# Mutating a minibinder against a bacterial SH3 domain-containing protein

The target is a bacterial SH3 domain-containing protein, or possibly one domain of it.

Target sequence: MRITTALVSHEISQPHPMRVDIGDRVVVGERDADWPAFVFVTGDAGSGRVPLRYLSRARPVAVVNTPYDTSELPTREGDVIEVVREDRASGWLWCRSLDGRQGWVPATSLVD

Starting binder sequence: PHMSRPERRAYYKRISERVEEIFRLMREGNNEEARKAIREFLRELNSGDRRLRIFLIELLRELQ

Predicted structure:
């Protein structure tokens, strides 16, 4: 079990998370200005940021090649959370709060 | 507080390590050692660490 603590706050940018699965088709929008590994997509489940590497290269409609949940975990400085898994290429960690909520947190907001 | 960013990082790193140790002790069945570690941690926390303090008190109750 790996525990970390938030050094700075993380506020979620999208109140409506979405999940995409292999074979889903999404309309690819712009690359995220702050997180260039990500691109905005729109599909049947809504819209969100998805890693570019999880999509086929076809445009404007891409096919999802890796399942992805866009849920983010909001944190405040000093929050103690569990790191469940890392996505090193994106720079985000899938974390679990002590009350059991889960979601992505940017590695830059956490202590090592 | 007037802690610099490196000081805050070190402080939070230590908090992370102490919580990890408590969970490790519990996973190993060493509940008496876990309770001792929690009580020590609680003595060192100030009023500004309210959410962590509440969590530790609740965890301690579950171990009683």
């Amino acid at each position: 079990m790996r525990i970390t603590t938030a050094l700075v706050s993380h506020e979620i940018s999208q109140p409506h998370p979405m999940r995409v699965d292999i074979g889903d088709r999404v309309v690819v929008g712009e690359r995220d200005a702050d997180w260039p590994a990500f691109v905005f997509v729109t599909g049947d489940a809504g819209s969100g940021r998805v890693p570019l590497r999880y999509l086929s290269r076809a445009r404007p409609v891409a096919v999802v090649n890796t399942p992805y949940d866009t849920s983010e975990l909001p944190t405040r400085e000093g929050d103690v959370i569990e790191v469940v898994r890392e996505d090193r290429a994106s720079g985000w960690l899938w974390c679990r709060s002590l009350d059991g909520r889960q979601g992505w947190v940017p590695a830059t907001s956490l202590v090592d | 507080p007037h802690m610099s960013r490196p000081e805050r990082r070190a402080y939070y790193k230590r908090i992370s390590e102490r919580v990890e140790e408590i969970f490790r002790l519990m996973r190993e069945g060493n509940n008496e050692e876990a309770r001792k570690a929690i009580r020590e941690f609680l003595r060192e926390l100030n009023s500004g660490d309210r959410r962590l303090r509440i969590f530790l008190i609740e965890l301690l109750r579950e171990l009683q």

All structures and effects on binding described here are computational predictions about the interface, and none is measured.

## 1. S16G, V19I and F55Y

Together, S16G, V19I and F55Y are predicted to destabilize the complex, so the starting design remains the incumbent. In the binder's first helix, Ser16 lies against target Ile3 and Thr4 and hydrogen-bonds to the backbone and side chain of target Thr5. Glycine only grazes this strand and generally favors helices less. Binder Ile19 keeps valine's contacts with target Ile3 and Val80, while Tyr55, in the binder's third helix, still meets target Leu98. Emptying position 16 is a plausible cause, although the mutations are not separated here.

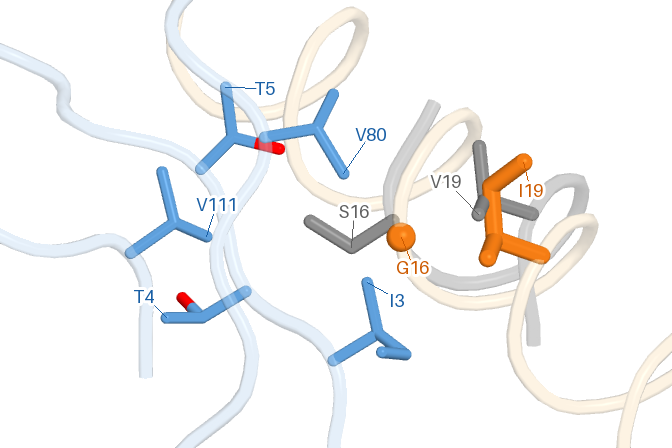
S16G and V19I, with old side chains in gray, new ones in orange, and target Ile3, Thr4, Thr5, Val80 and Val111 in blue. Here and below, any dashes link polar atoms that lie close in one sampled model; only those that persist from model to model count as bonds in the text.

## 2. R51A

With R51A, predicted affinity is lower, and the mutation is dropped. Arg51, in the binder's third helix, forms a salt bridge with target Asp79 and rests against target Arg76. Alanine makes no lasting contact with the target. The salt bridge and packing apparently outweigh any repulsion between the neighboring arginines.

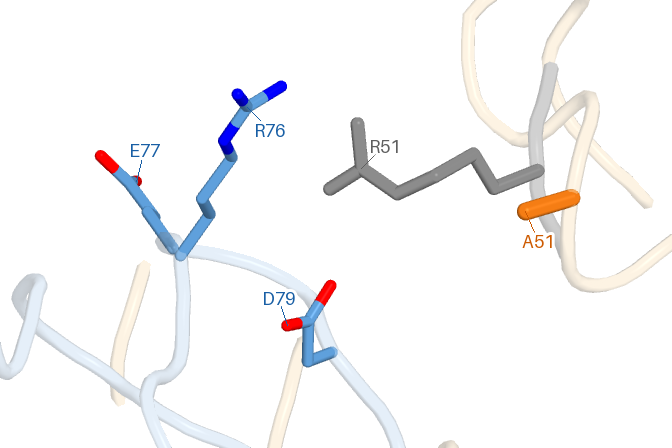
R51A beside target Arg76, Glu77 and Asp79.

## 3. F55Y

On its own, F55Y is predicted to stabilize the complex, and this mutant becomes the incumbent. Binder Phe55 contacts target Leu98, and tyrosine extends that contact to target Val80. Fuller coverage of this hydrophobic patch may explain the gain, which comes even though binder Lys13 loses its hydrogen bond to the backbone of target Asp112. The result also points to S16G, V19I or both as the problem in mutant 1.

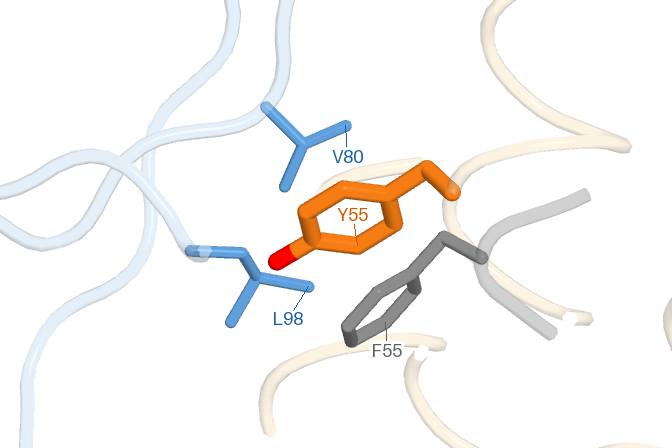
F55Y with target Val80 and Leu98.

## 4. R8K, R9Y and L59I

Combining R8K, R9Y and L59I leaves predicted affinity about the same, and none is kept. In the binder's first helix, Lys8 preserves the salt bridge to target Glu77 and adds packing against it and target Leu7. Binder Tyr9 retains arginine's contact with Leu7, reaches target Val111 and hydrogen-bonds to the backbone of target Asp112, which binder Lys13 now touches too. Binder position 59 has no stable contact before or after. The added contacts bring no evident net benefit.

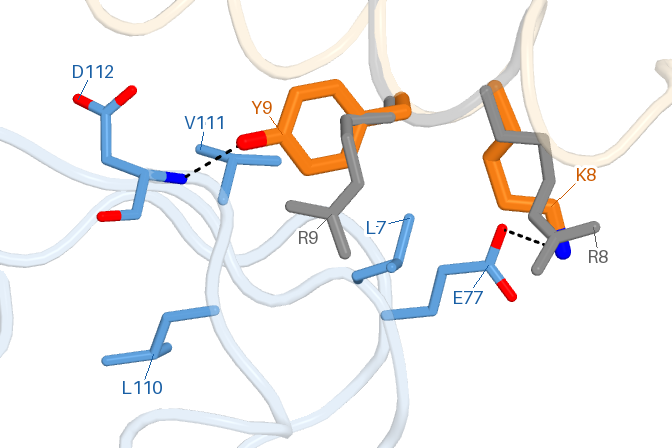
R9Y and R8K near target Leu7, Glu77, Leu110, Val111 and Asp112.

## 5. R8F and V19Y

The mutant carrying R8F and V19Y has far lower predicted affinity, so the incumbent stays. It cannot be placed reliably on the target, leaving only the old contacts as a guide. Phenylalanine cannot reproduce the salt bridge from binder Arg8 to target Glu77, and tyrosine may be too bulky where binder Val19 meets target Ile3 and Val80. Either mutation, or both, could be responsible.

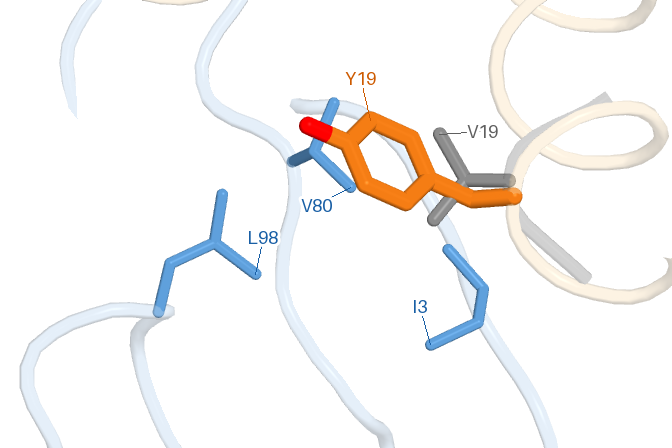
V19Y with target Ile3, Val80 and Leu98.

## 6. R27L

R27L is predicted to destabilize the complex and is not carried forward. Arg27, in the binder's first helix, only brushes target Met1, whereas leucine settles against it. Meanwhile, binder Glu20 loses its hydrogen bond to the backbone of target Ile3. The new hydrophobic contact at the target's chain end may come at the price of a poorer fit along the adjoining strand.

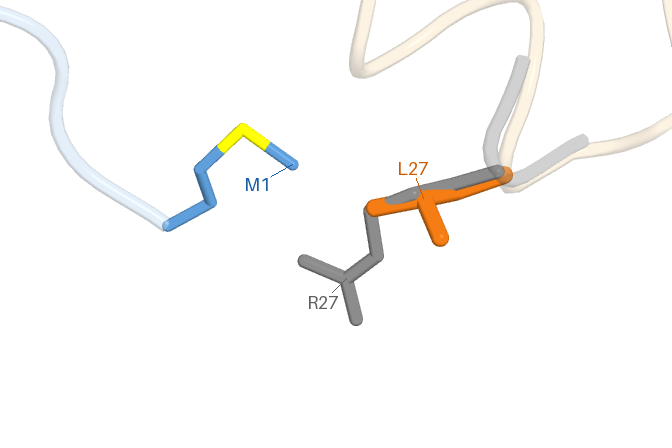
R27L next to target Met1.

## 7. E20V and Y55W

Pairing E20V with Y55W lowers predicted affinity sharply, and the incumbent stands. Binder Val20 still touches target Ile3, but its side chain cannot make glutamate's hydrogen bond to that residue's backbone. Binder Trp55 keeps the contact with target Leu98 and loses target Val80, so the larger ring does not extend the coverage. Each mutation gives something up, and their shares of the loss are unknown.

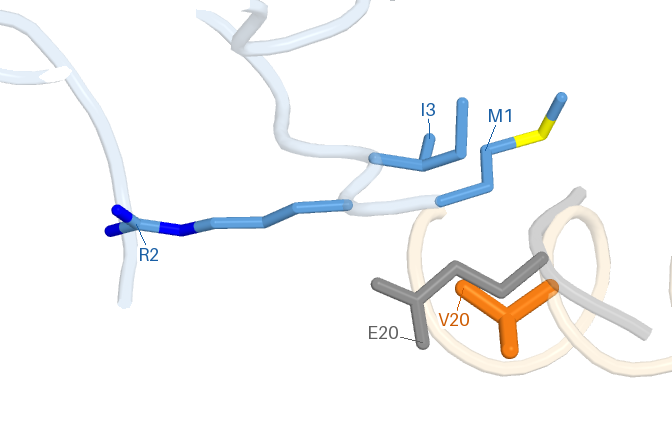
E20V alongside target Met1, Arg2 and Ile3.

## 8. Y12A

Y12A is predicted to destabilize the complex severely and is discarded. Tyr12, in the binder's first helix, nestles among target Thr5, Leu7, Glu77, Gly78 and Val111, with a hydrogen bond to Glu77 and a backbone hydrogen bond involving Thr5. With alanine, no dependable binding arrangement emerges. The tyrosine probably acts as an anchor, its broad ring and polar tip engaging parts of the target that lie far apart in sequence.

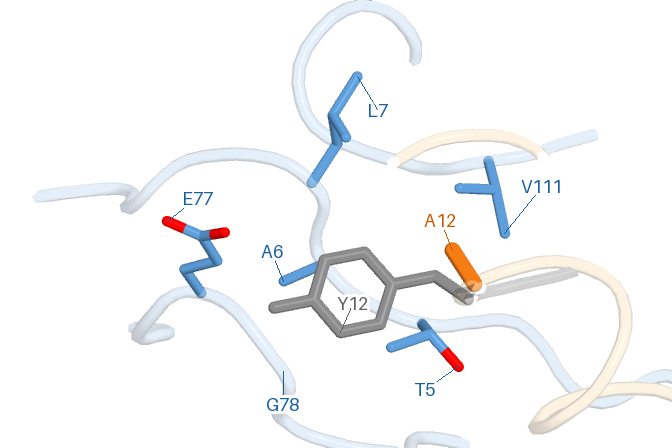
The Y12A mutant laid onto the earlier design's pose, with target Thr5, Ala6, Leu7, Glu77, Gly78 and Val111.

## 9. L52W

After L52W, predicted affinity is lower, so leucine is retained. Leu52, in the binder's third helix, makes only glancing contact with target Val80, while tryptophan presses against Val80 and target Leu98. These contacts do not explain the loss, though such a large ring may be awkward to accommodate.

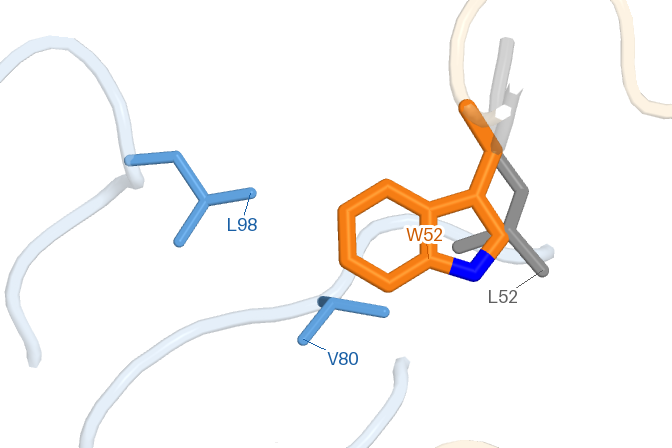
L52W near target Val80 and Leu98.

## 10. R8K, S16A and L52D

As a group, R8K, S16A and L52D are predicted to destabilize the complex, and the incumbent is unchanged. Binder Lys8 maintains the salt bridge with target Glu77 and also leans on it. Binder Ala16 stays against target Ile3 and Thr4 but lacks serine's hydrogen bonds to target Thr5. Binder Asp52 brings a charge against hydrophobic target Val80, and binder Arg51 now lies near the like-charged target Arg101. The lost bonds and the poorly placed charges are all possible causes.

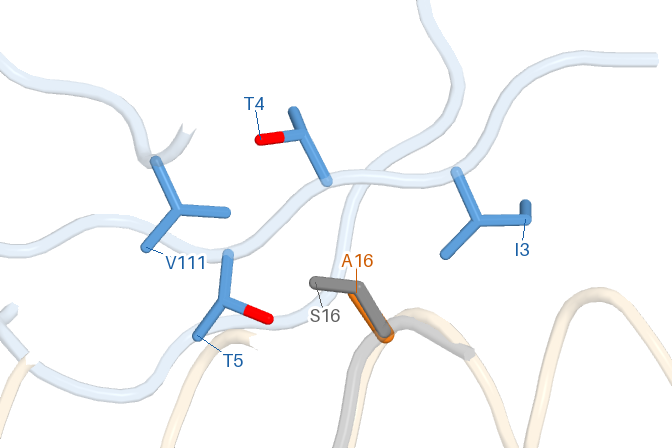
S16A with target Ile3, Thr4, Thr5 and Val111.

## 11. E20P

E20P gives much lower predicted affinity and is set aside. Binder Glu20 lies against target Ile3 and hydrogen-bonds to its backbone, whereas the mutant has no trustworthy placement. Proline lacks the backbone NH needed within a helix, so it probably distorts the binder's first helix as well as removing the glutamate.

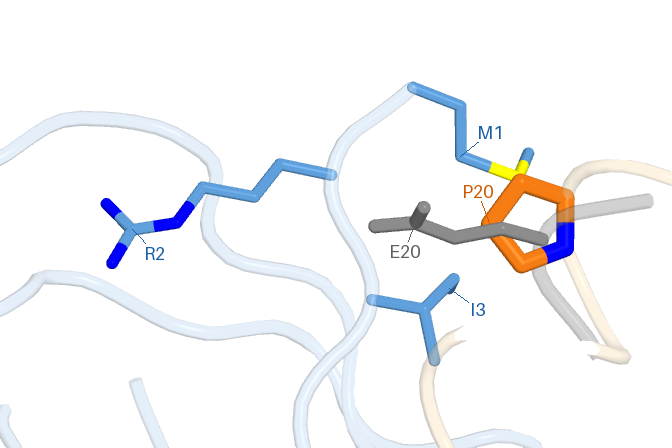
E20P beside target Met1, Arg2 and Ile3.

## 12. V19L

The mutation V19L is predicted to destabilize the complex, and valine stays. Either side chain at binder position 19 contacts target Ile3 and Val80, so the partners alone do not account for the difference. A snug space suited to valine would fit this result and those of the earlier mutants containing isoleucine or tyrosine here.

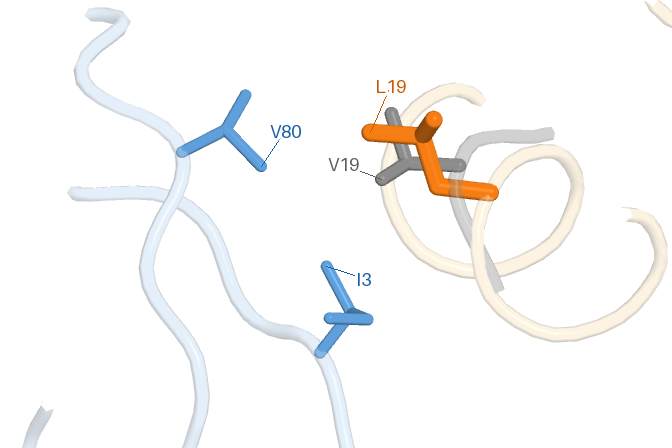
V19L with target Ile3 and Val80.

## 13. L59M

L59M makes no appreciable difference to predicted affinity and is not adopted. Neither leucine nor methionine at this position in the binder's third helix holds a consistent contact with the target. Exchanging similarly sized hydrophobic residues here presumably leaves the interface much as it is.

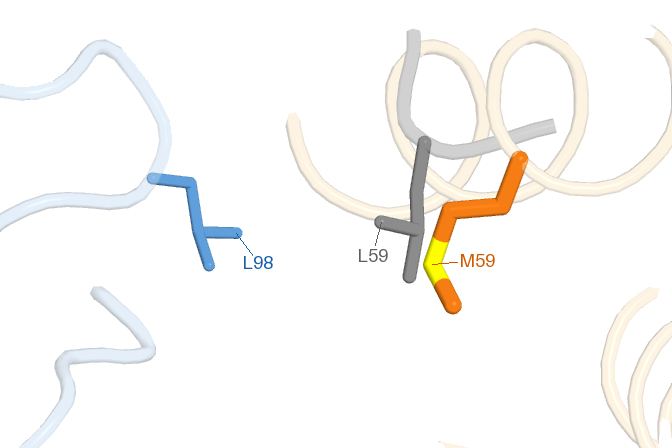
L59M and target Leu98.

## 14. Y12S and S16Y

When Y12S and S16Y are combined, predicted affinity is lower, and neither is kept. The binder also adopts a different pose. Its residues 12 and 16 leave the site around target Thr5, and both now contact target Val27 and Thr42. Binder Tyr16 additionally meets target Gly43 and Asp44, hydrogen-bonding to the latter's backbone. The move suggests that a tyrosine one helical turn along cannot stand in for binder Tyr12 at the original site.

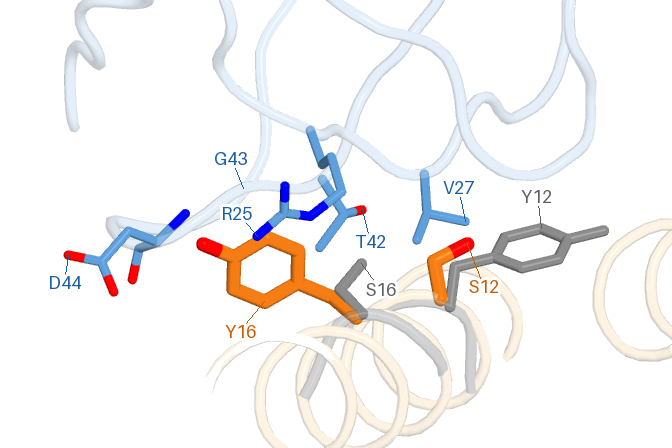
S16Y and Y12S, with the old binder laid onto the new pose, near target Arg25, Val27, Thr42, Gly43 and Asp44.

## 15. S16Q

S16Q is predicted to destabilize the complex greatly, leaving the incumbent in place. Binder Ser16 sits close to target Ile3 and Thr4 while hydrogen-bonding to target Thr5. With glutamine, the binder's position becomes uncertain. Glutamine can also form hydrogen bonds, but its longer polar side chain may not fit where the helix approaches the strand.

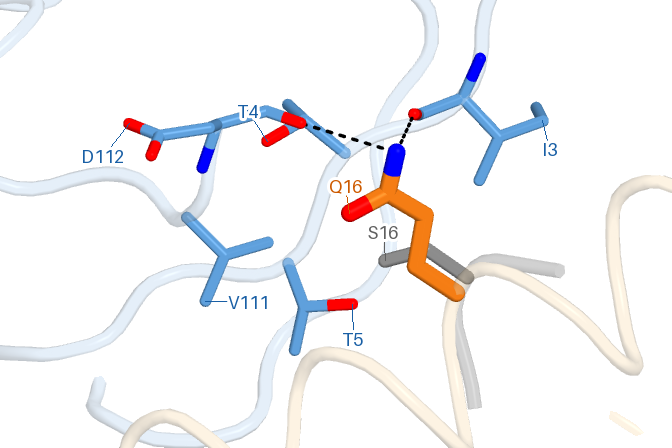
S16Q among target Ile3, Thr4, Thr5, Val111 and Asp112.

## 16. R27Q and Y55F

R27Q with Y55F leaves predicted affinity essentially level, so the incumbent is retained. Binder Gln27 skims target Met1 just as arginine does. Binder Phe55 keeps target Leu98 but gives up target Val80. Mutant 3 would suggest a cost for this reversal, and the contacts do not explain its absence. R27Q may compensate, or tyrosine's advantage may be modest.

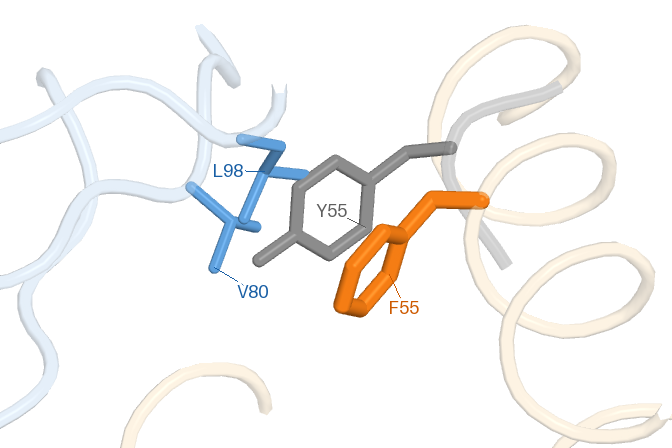
Y55F beside target Val80 and Leu98.

## 17. R9Q and E58K

With R9Q and E58K, predicted affinity is higher, and both join F55Y in the new incumbent. Binder Gln9 contacts target Val111 where arginine contacts target Leu7, and binder Arg8 now packs against Leu7. Position 58, in the binder's third helix, has no persistent target contact as glutamate or lysine. The gain could reflect the rearranged packing or a longer-range effect of the altered charges, so neither mutation can be credited alone.

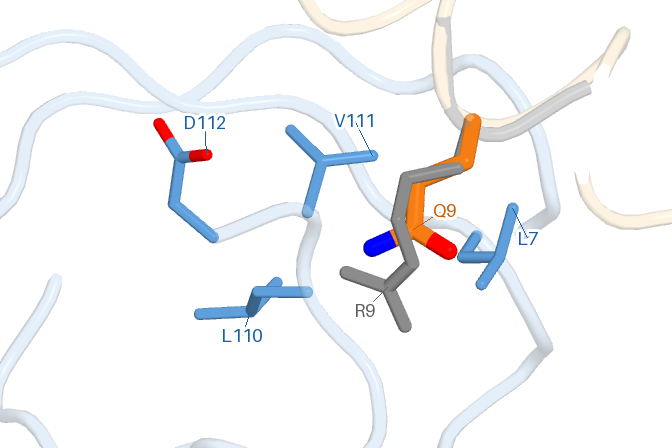
R9Q with target Leu7, Leu110, Val111 and Asp112.

## 18. R8K, S16I and E62M

Adding R8K, S16I and E62M is predicted to stabilize the complex, and all three are carried forward. Binder Ile16 trades serine's hydrogen bonds for broader packing across target Ile3, Thr4, Thr5 and Val111. Met62, in the binder's third helix, reaches target Leu98, where glutamate has no stable contact. Binder Lys8 keeps the salt bridge to target Glu77 but loses arginine's packing and hydrogen bond with target Leu7.

The surrounding interface shifts too. Binder Arg5 gains a hydrogen bond to the backbone of target Thr108, and binder Lys13 and Tyr55 pick up target Val111 and Val80, respectively. Binder Tyr12 loses its backbone hydrogen bond with target Thr5 and its contact with target Leu7, while binder Val19 leaves target Val80. Added hydrophobic packing plausibly outweighs these losses, but no mutation is isolated.

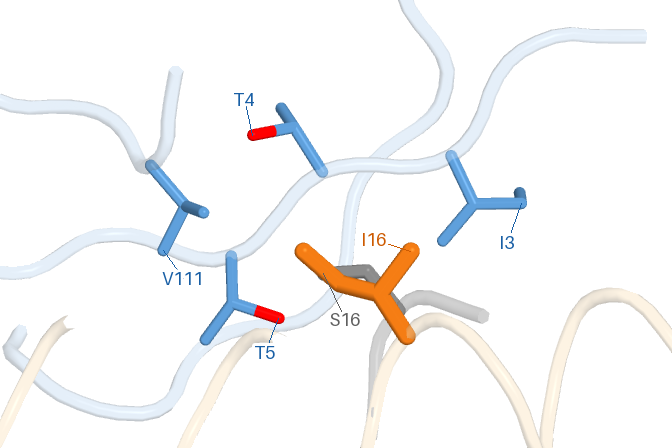
S16I with target Ile3, Thr4, Thr5 and Val111.

## The best design

Mutant 18 is the best overall, with a confidently modelled interface and far higher predicted affinity than the starting binder. It carries R8K, R9Q, S16I, F55Y, E58K and E62M.

Final sequence: PHMSRPEKQAYYKRIIERVEEIFRLMREGNNEEARKAIREFLRELNSGDRRLRIYLIKLLRMLQ

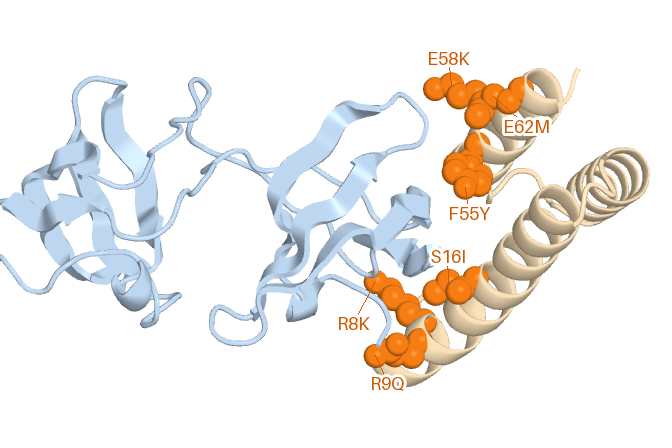
The whole final complex, with the target in pale blue, the binder in pale orange and side chains that differ from the start as orange spheres.

## What this target wants from a binder

The predictions favor a first helix laid along target Ile3 to Leu7, anchored by binder Tyr12 between target Thr5, Glu77, Gly78 and Val111. Binder position 16 appears to suit a compact side chain that engages target Thr5, either serine through hydrogen bonds or, in the best design, isoleucine through packing. Binder Val19, Glu20 and Phe23 gather around target Ile3.

The favored designs pair positive charges with the target's acidic residues: lysine or arginine at binder position 8 for target Glu77, and binder Arg51 for target Asp79. Their third helix covers the hydrophobic patch at target Val80 and Leu98, with tyrosine or phenylalanine at binder position 55, joined in the best design by binder Leu59 and Met62.

The predictions argue against stripping binder Tyr12 or Arg51 to alanine, and against glutamine at 16, larger residues at 19, proline at 20, leucine at 27 and tryptophan at 52. Glycine, alanine or tyrosine at 16, phenylalanine at 8, valine at 20, aspartate at 52 and tryptophan at 55 are also suspect, though each appears only alongside other mutations. Extra contacts alone do not reliably raise predicted affinity.